# Nanobody designs against a BrnT family toxin from Actinomycetes

Target sequence: MGSPADAEFLEIDERNELHITKHGITAAELEQVFENYPVWAPNRRGRTATYLMVGRTFGGRPVIAAVFYDEMRRVVRPISVRECTQAEINKWL

Starting nanobody, numbered sequentially along the chain: QVQLVESGGGLVQPGRSLRLSCAASGYSIRLEVMAWYRQAPGKQRELVASISFTGRAKYADSVKGRFTISRDNGKNTVYLQMNSLKPEDTAVYYCNVIFGDYWGQGTQVTVSS

This is the structural model for those sequences.
Amino acid sequence: MGSPADAEFLEIDERNELHITKHGITAAELEQVFENYPVWAPNRRGRTATYLMVGRTFGGRPVIAAVFYDEMRRVVRPISVRECTQAEINKWL
Amino acid sequence: QVQLVESGGGLVQPGRSLRLSCAASGYSIRLEVMAWYRQAPGKQRELVASISFTGRAKYADSVKGRFTISRDNGKNTVYLQMNSLKPEDTAVYYCNVIFGDYWGQGTQVTVSS
């Protein structure tokens, strides 16, 4: 019955840290988004078991991330992360 | 190889405190979510506390306000400060790396008159 809204943990490791932060969003900022009641949507770009996580840091910075959700462990693993465009803010936030 | 070594358990009276340590070796905990689990006789292992890579802590309801998880990445170590101990806190406490299958051997905590 797993929805990524039920996720308990955000997983970042050395392999993906540089990749996911290349657009200037830190791992700490991404954790803030994860904890700040983000919007979840299926990622319809053809990736199995992937979702969009869209929300704001505690400072209000709008972020969109593609994530993988491991339902068994209730873990979200980010694939890519960037600031929202204005259109994405209007659509999701 | 990866090792997690718990220490600091013991026999204490109700109302007293203990501090558990979990020293990790062969593996950096910098980006890991670290956790303490406990298992009492006849019960399933349960999550007690977790701490994210940025230091954000979460607690089981039964320990909230009494236990504090912390980490020192420079020492590659996680701590559990256990205050106001109760007999129902009696268990083997295990340190765990949430994202891996790495467990320590456990340290016994017994709270008894």

All structures here were predicted, and every statement about binding rests on computed assessments of their interfaces rather than on measurement.

## CDR1 and CDR3 near the target's Phe9 and Glu17

The first design changed nanobody arginine 30 to lysine and valine 33 to threonine, and predicted binding was reduced. In the parent, the starting nanobody, Arg30 formed a salt bridge with target Glu17 and Val33 lay against target Phe9. Lysine keeps the charge but has a shorter reach, while threonine puts a hydroxyl where a methyl group had met the ring. Either could have mattered, but the mutant could not be placed reliably on the target, so its contacts were unknown.

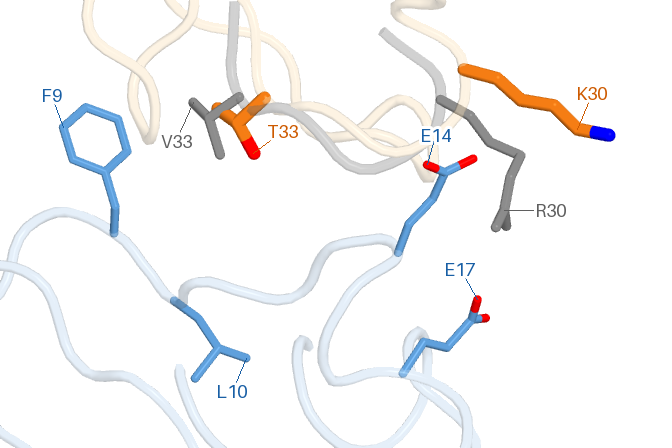
Arginine 30 to lysine and valine 33 to threonine near target Phe9, Leu10, Glu14 and Glu17, with old side chains gray, new ones orange and target residues blue. In every panel, a dashed line is a polar contact in that particular model; the discussion ignores those that don't recur across predictions.

Pairing arginine 30 to lysine with isoleucine 98 to leucine also gave a predicted loss. Ile98, in CDR3, was another nonpolar neighbor of target Phe9, and leucine offers the same volume with different branching. The modelled complex was again uncertain. The shared lysine was a possible cause of both losses, although each design also altered a contact with Phe9.

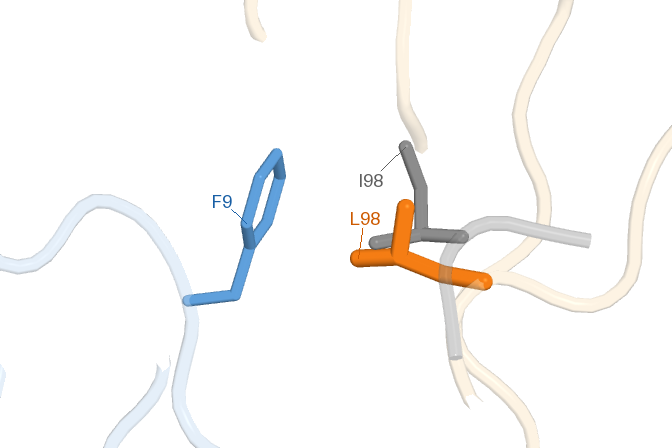
Isoleucine 98 to leucine beside target Phe9.

## CDR2 and the helix bearing the target's Glu31

With threonine 54 to glycine and arginine 56 to tyrosine, computed binding went up. Thr54 had touched target Ala28 and Glu31 and hydrogen-bonded to the latter. Gly54 gave up the side-chain contacts but made a hydrogen bond to Glu31 through its backbone. Tyr56 kept the arginine's contacts with target Glu31 and Phe58 and added Glu35. A flat ring may have covered this helix better than a flexible charged chain, even among acidic residues, though the two mutations' contributions could not be separated. This design became the parent.

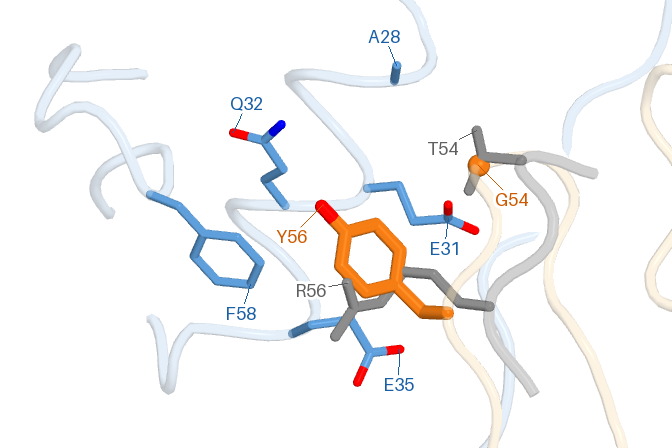
Threonine 54 to glycine and arginine 56 to tyrosine beside target Ala28, Glu31, Glu35 and Phe58.

Changing tyrosine 56 to arginine together with isoleucine 98 to valine made a poorer predicted binder. The first mutation withdrew the ring from target Glu31, Glu35 and Phe58, and the second removed a carbon from a side chain touching target Phe9. No dependable arrangement emerged, but reduced coverage of both patches was a plausible explanation.

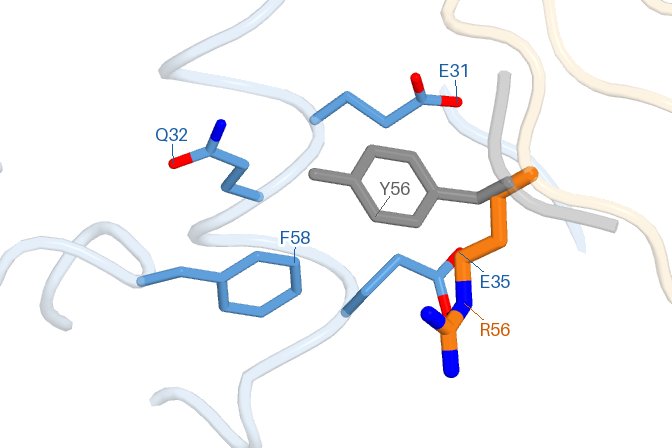
Tyrosine 56 to arginine near target Glu31, Gln32, Glu35 and Phe58.

Serine 52 to tyrosine, combined with tyrosine 56 to arginine, produced a large predicted loss. The parent's Ser52 hydrogen-bonded to target Glu31. Tyrosine also has a hydroxyl, but carries it much farther from the backbone, where it probably could not make the same bond. The model was too uncertain to confirm this, and the ring at position 56 had been lost as well.

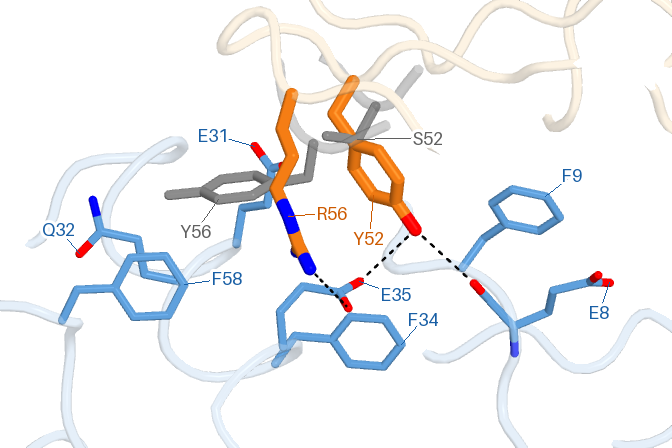
Serine 52 to tyrosine and tyrosine 56 to arginine near target Phe9, Glu31, Glu35 and Phe58.

Computed binding fell sharply with serine 52 to histidine and isoleucine 98 to valine. Histidine can donate a hydrogen bond, but its ring may not have fitted where Ser52 met target Glu31, and valine offered less surface to target Phe9. The binding geometry was unresolved. Val98 had already appeared in a milder loss, which cast some suspicion on position 52.

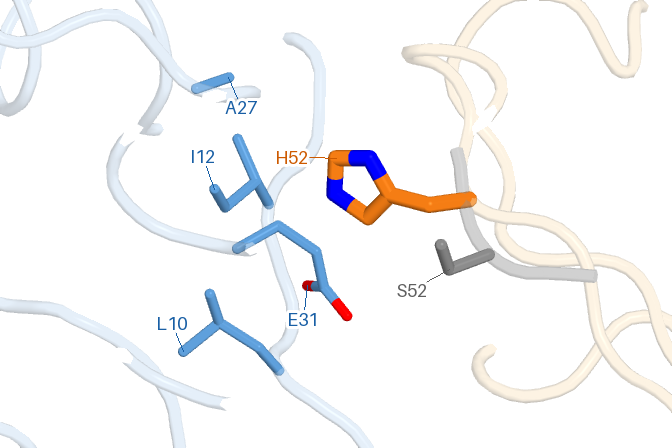
Serine 52 to histidine near target Leu10, Ile12, Ala27 and Glu31.

## Contacts across the three loops

The modelled interaction became much weaker after leucine 31 to lysine and phenylalanine 99 to valine. Leu31, in CDR1, had rested against target Asp13, Glu14 and Glu17, while Phe99, in CDR3, covered target Phe9, Leu10, Glu11 and Val75. Lysine might seem suited to the acidic trio, but any attraction did not make up for the combined changes. Valine was probably too small to replace the ring, although no trustworthy complex was available to show this.

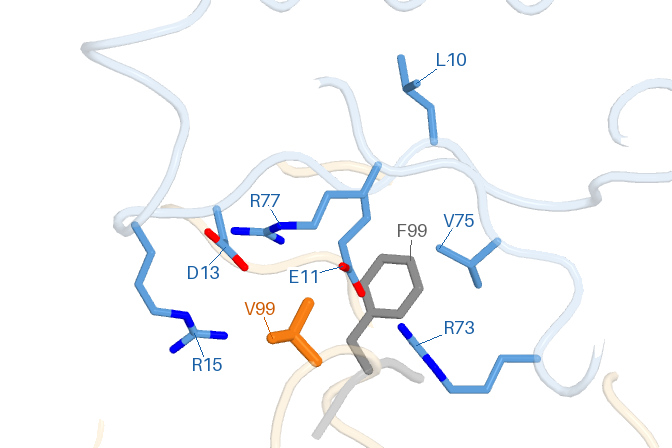
Phenylalanine 99 to valine near target Leu10, Glu11, Arg73 and Val75.

A design carrying serine 52 to leucine and isoleucine 98 to phenylalanine was a far poorer predicted binder. Leucine cannot reproduce the serine's hydrogen bond to target Glu31, and phenylalanine added bulk beside target Phe9. The nanobody's position was uncertain. Every larger residue tried at position 52 had accompanied a large loss, suggesting limited room there, so the result said little about a ring at position 98.

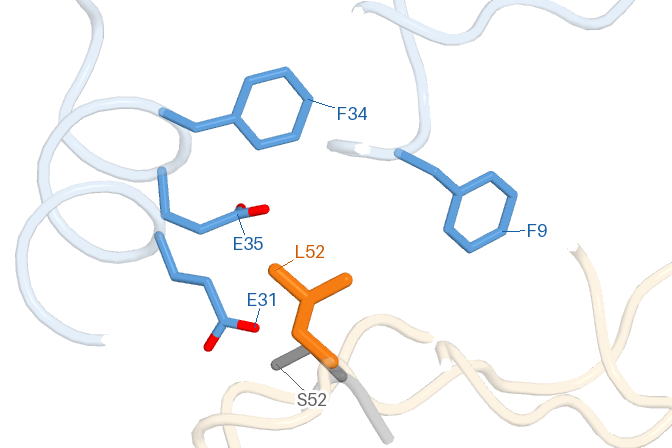
Serine 52 to leucine near target Phe9, Glu31, Phe34 and Glu35.

Arginine 30 to tyrosine with tyrosine 56 to asparagine greatly reduced predicted binding. Tyr30 lacked the charge needed for the salt bridge to target Glu17, and Asn56 had much less surface than the ring that had spanned target Glu31, Glu35 and Phe58. Both were reasonable causes, and the unreliable model could not distinguish them.

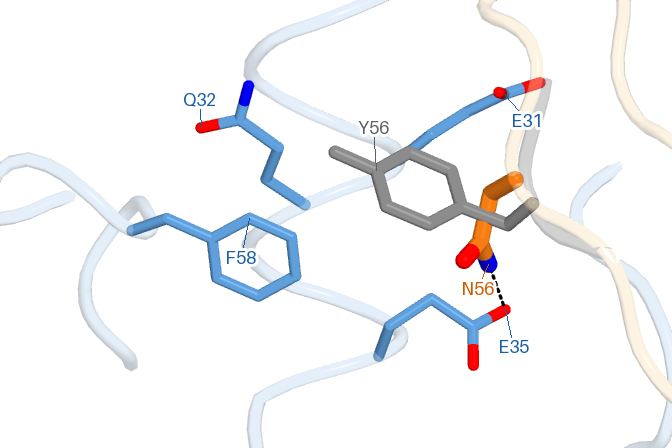
Tyrosine 56 to asparagine near target Glu31, Gln32, Glu35 and Phe58.

Next came glycine 55 to tyrosine and phenylalanine 99 to tyrosine, and computed binding went down steeply. Gly55 had only grazed target Glu31, but glycine permits backbone angles that other residues resist, so replacing it may have distorted the CDR2 turn. Tyr99 added a hydroxyl to the ring lying along target Phe9, Leu10, Glu11 and Val75. Neither effect could be checked, because the prediction did not settle on a convincing complex.

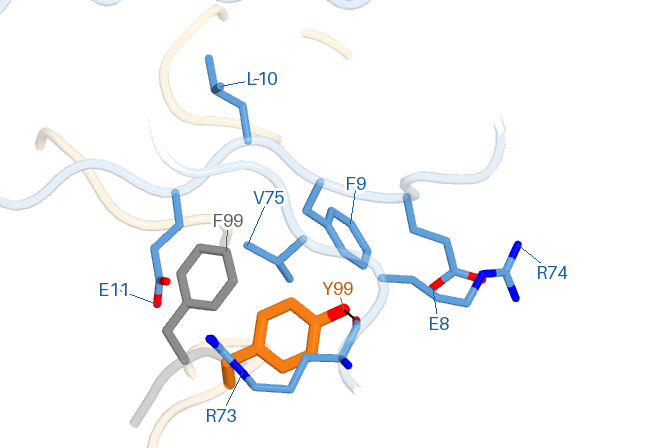
Phenylalanine 99 to tyrosine near target Phe9, Leu10, Glu11 and Val75.

A large predicted loss followed arginine 30 to lysine and tyrosine 56 to histidine. Both mutations were fairly conservative, retaining a positive charge for target Glu17 and a ring for target Glu31, Glu35 and Phe58. The new contacts could not be established, but the result suggested that reach and ring size might matter as well as chemical class.

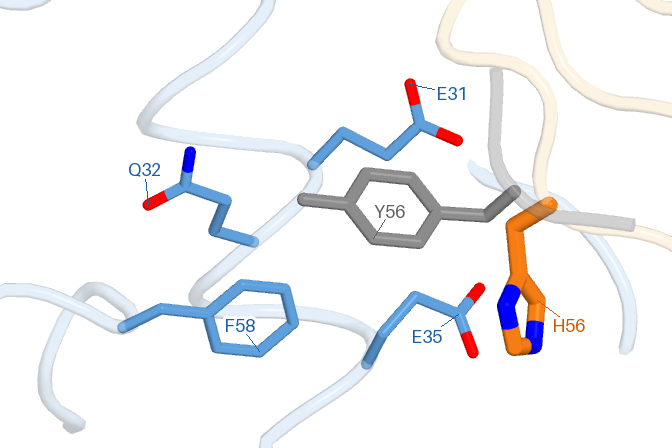
Tyrosine 56 to histidine near target Glu31, Gln32, Glu35 and Phe58.

With leucine 31 to tyrosine and tyrosine 56 to arginine, predicted binding was greatly reduced. Tyr31 introduced a bulky ring where leucine had fitted against target Asp13, Glu14 and Glu17, while Arg56 again removed the ring from the target's Glu31 helix. The drop exceeded that of Arg56 paired with Val98, hinting at a cost from Tyr31, though the complex was too ill-defined to reveal a clash.

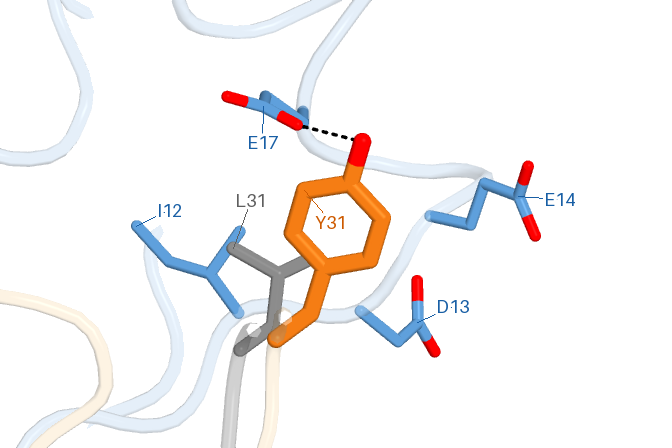
Leucine 31 to tyrosine near target Ile12, Asp13, Glu14 and Glu17.

Mutating phenylalanine 53 to tyrosine and phenylalanine 99 to tyrosine made the modelled interaction far weaker. Phe53, in CDR2, had sat against target Ile12, Ala27 and Glu31, a partly nonpolar site, and Phe99 had nonpolar partners in target Phe9, Leu10 and Val75. Burying a hydroxyl without a hydrogen-bond partner is costly, and that may have happened at either site. No reliable placement was obtained to decide between them.

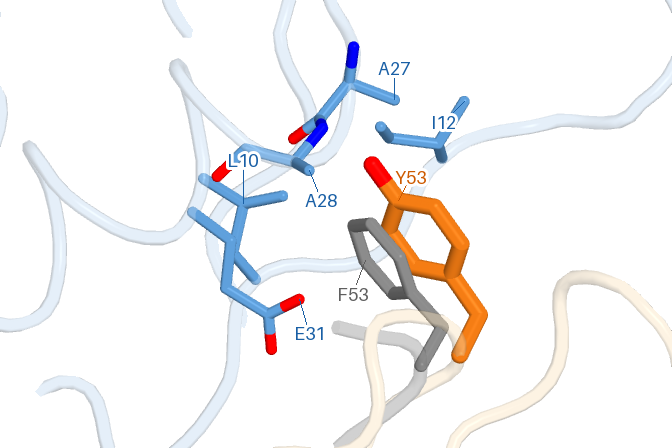
Phenylalanine 53 to tyrosine near target Leu10, Ile12, Ala27 and Glu31.

Leucine 31 to valine and lysine 58 to histidine together yielded a much poorer predicted binder. The shorter valine may have fallen short of target Asp13, Glu14 and Glu17. Nanobody Lys58 had formed a salt bridge with target Glu35 and a hydrogen bond to the backbone of target Glu8, which a shorter, mostly neutral histidine would struggle to preserve. The mutant's actual contacts remained undetermined.

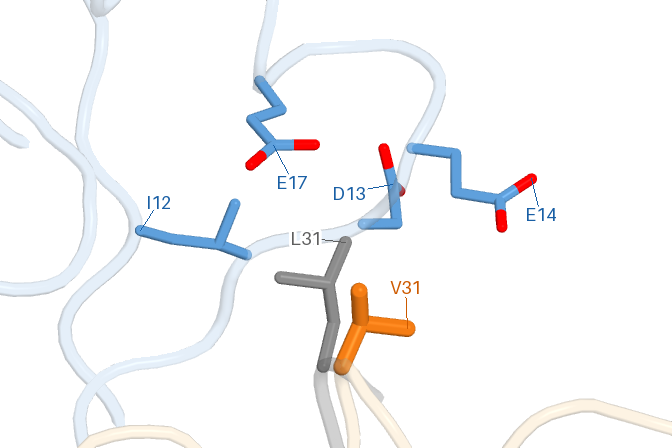
Leucine 31 to valine, overlaid on the parent's pose, near target Ile12, Asp13, Glu14 and Glu17.

## The surface around the target's Phe9

Predicted binding dropped markedly with serine 50 to valine and tyrosine 56 to serine. Ser50, in CDR2, had only marginal contact with target Phe9, so valine could in principle have added nonpolar surface there. Ser56, however, was too small to span target Glu31, Glu35 and Phe58. Although this complex was also uncertain, the result matched the losses in all other designs that replaced Tyr56.

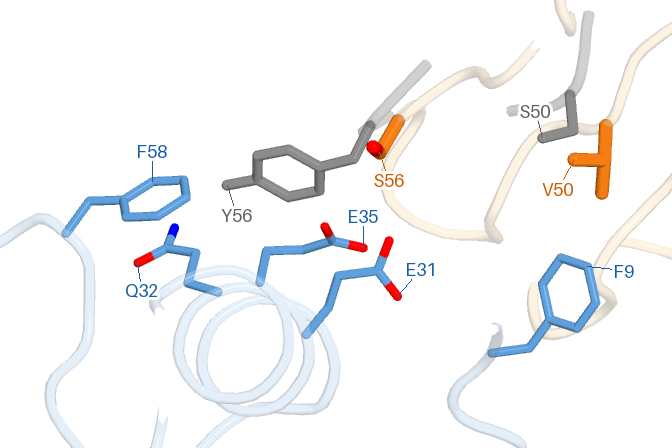
Serine 50 to valine and tyrosine 56 to serine near target Phe9, Glu31, Glu35 and Phe58.

Valine 33 to isoleucine and isoleucine 98 to tyrosine brought a large predicted gain. Both larger side chains kept contact with target Phe9, and the surrounding interface shifted. Nanobody Ser52 now touched Phe9, while Phe99 no longer did. Nanobody Lys58 lost its salt bridge to target Glu35 and its hydrogen bond to the target's Glu8 backbone, and lay against Glu8 and Phe9 instead. A fuller enclosure of Phe9 appeared to outweigh those polar bonds, though neither mutation could be credited alone. Both were carried forward in the new parent.

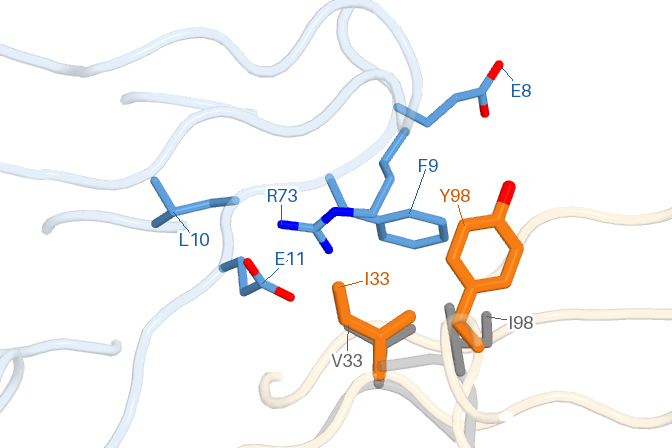
Valine 33 to isoleucine and isoleucine 98 to tyrosine near target Phe9, Leu10, Glu11 and Arg73.

## The target's Ile12 patch, Arg73 loop and Glu17 edge

On this parent, phenylalanine 53 to histidine and glycine 54 to asparagine sent computed binding far down. Phe53 had been in contact with target Leu10, Ile12, Ala27 and Glu31, a largely nonpolar set to which the smaller, polar histidine seemed ill suited. Asparagine might also have disturbed the backbone hydrogen bond from Gly54 to target Glu31. Both ideas remained inferences, as the mutant had no credible bound arrangement.

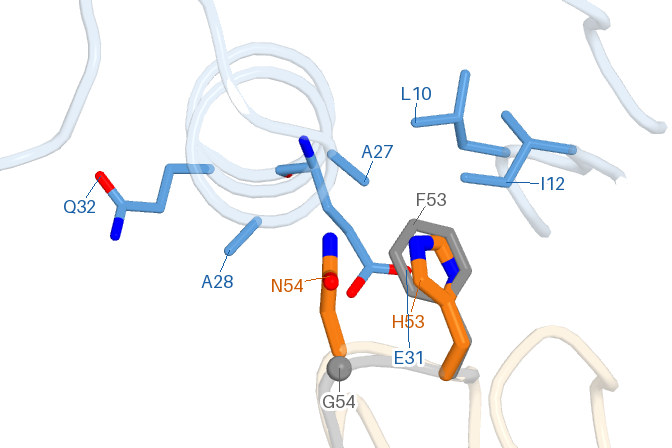
Phenylalanine 53 to histidine and glycine 54 to asparagine, overlaid on the parent's pose, near target Leu10, Ile12, Ala27 and Glu31.

With glutamate 32 to lysine and phenylalanine 99 to tryptophan, predicted binding was greatly improved. Phe99 had by now been touching target Arg73 and Val75, whereas Trp99 lay against Met72 and Arg73. Nanobody Tyr98 took up the contact with Val75 and gained a hydrogen bond to the Arg73 backbone. The broad indole plausibly suited the long side chains of this target loop. Position 32, in CDR1, made no persistent target contact before or after, but reversing its charge may have eased repulsion from the acidic surface, so the gain could not be assigned to tryptophan alone. This design became the parent.

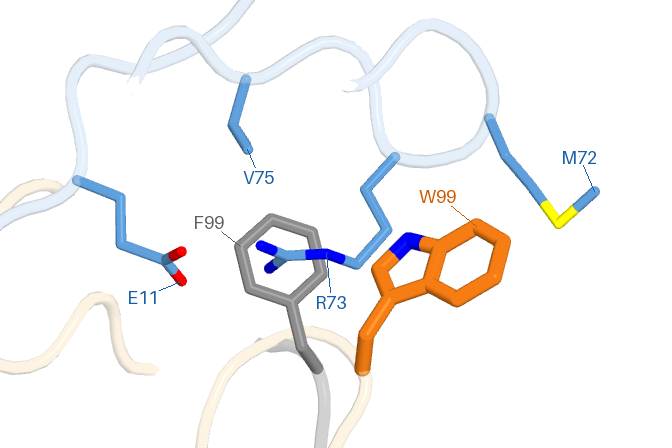
Phenylalanine 99 to tryptophan near target Glu11, Met72, Arg73 and Val75.

Arginine 30 to histidine with serine 50 to valine resulted in a predicted loss. His30 touched target Glu14 but did not replace the arginine's salt bridge to Glu17. Val50 contacted target Phe9, as Ser50 already did in this parent. Elsewhere, nanobody Leu31 lost contact with target Asp13, and Tyr98 lost its hydrogen bond to the target's Arg73 backbone. The missing polar bonds probably contributed, with little gained in return, and the parent was retained.

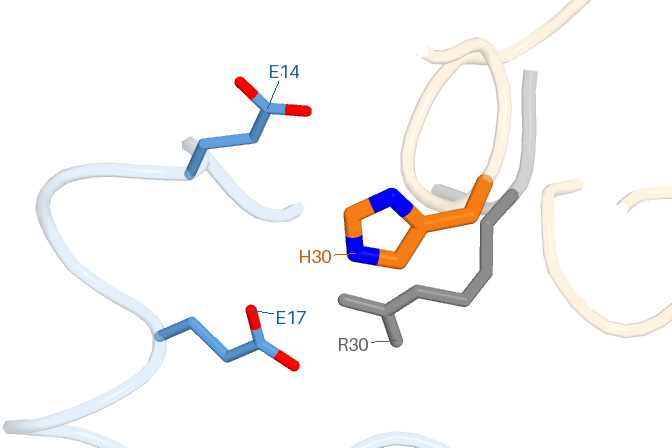
Arginine 30 to histidine beside target Glu14 and Glu17.

## The complete interface

The best design overall was the one that introduced Lys32 and Trp99 while retaining Ile33, Gly54, Tyr56 and Tyr98. It was a far better predicted binder than the starting nanobody, and its interface was modelled with confidence.

Final sequence: QVQLVESGGGLVQPGRSLRLSCAASGYSIRLKIMAWYRQAPGKQRELVASISFGGYAKYADSVKGRFTISRDNGKNTVYLQMNSLKPEDTAVYYCNVYWGDYWGQGTQVTVSS

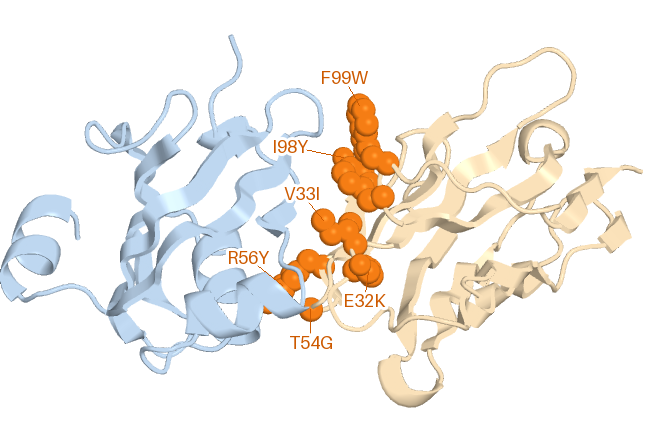
The whole final complex, with the target pale blue, the nanobody pale orange and side chains that differ from the start shown as orange spheres.

The predictions favored a close enclosure of target Phe9, supplied by nanobody Ile33 and Tyr98 with support from Ser50, Ser52 and Lys58. In CDR3, they favored large aromatic residues, with Tyr98 reaching target Val75 and the Arg73 backbone, and Trp99 covering Met72 and Arg73. In CDR2, they favored a small hydrogen-bonding serine at 52 and a glycine backbone at 54 facing target Glu31, a nonpolar phenylalanine at 53 against target Leu10, Ile12 and Ala27, and a tyrosine at 56 across target Glu31 and Glu35. In CDR1, they favored arginine at 30 for target Glu17 and leucine at 31 along target Asp13, Glu14 and Glu17, with lysine at 32 a possible indirect help.

Because mutations always came in pairs, the warnings applied to combinations more firmly than to single residues. The predictions disfavored designs that enlarged Ser52, made Phe53 more polar, put a bulky residue at 55, placed valine or tyrosine at 99, or replaced Arg30, Leu31 or Tyr56. Despite the target's many acidic residues, they favored well-fitted nonpolar and aromatic side chains, with a few well-placed polar bonds, over simply putting positive charge next to each carboxylate.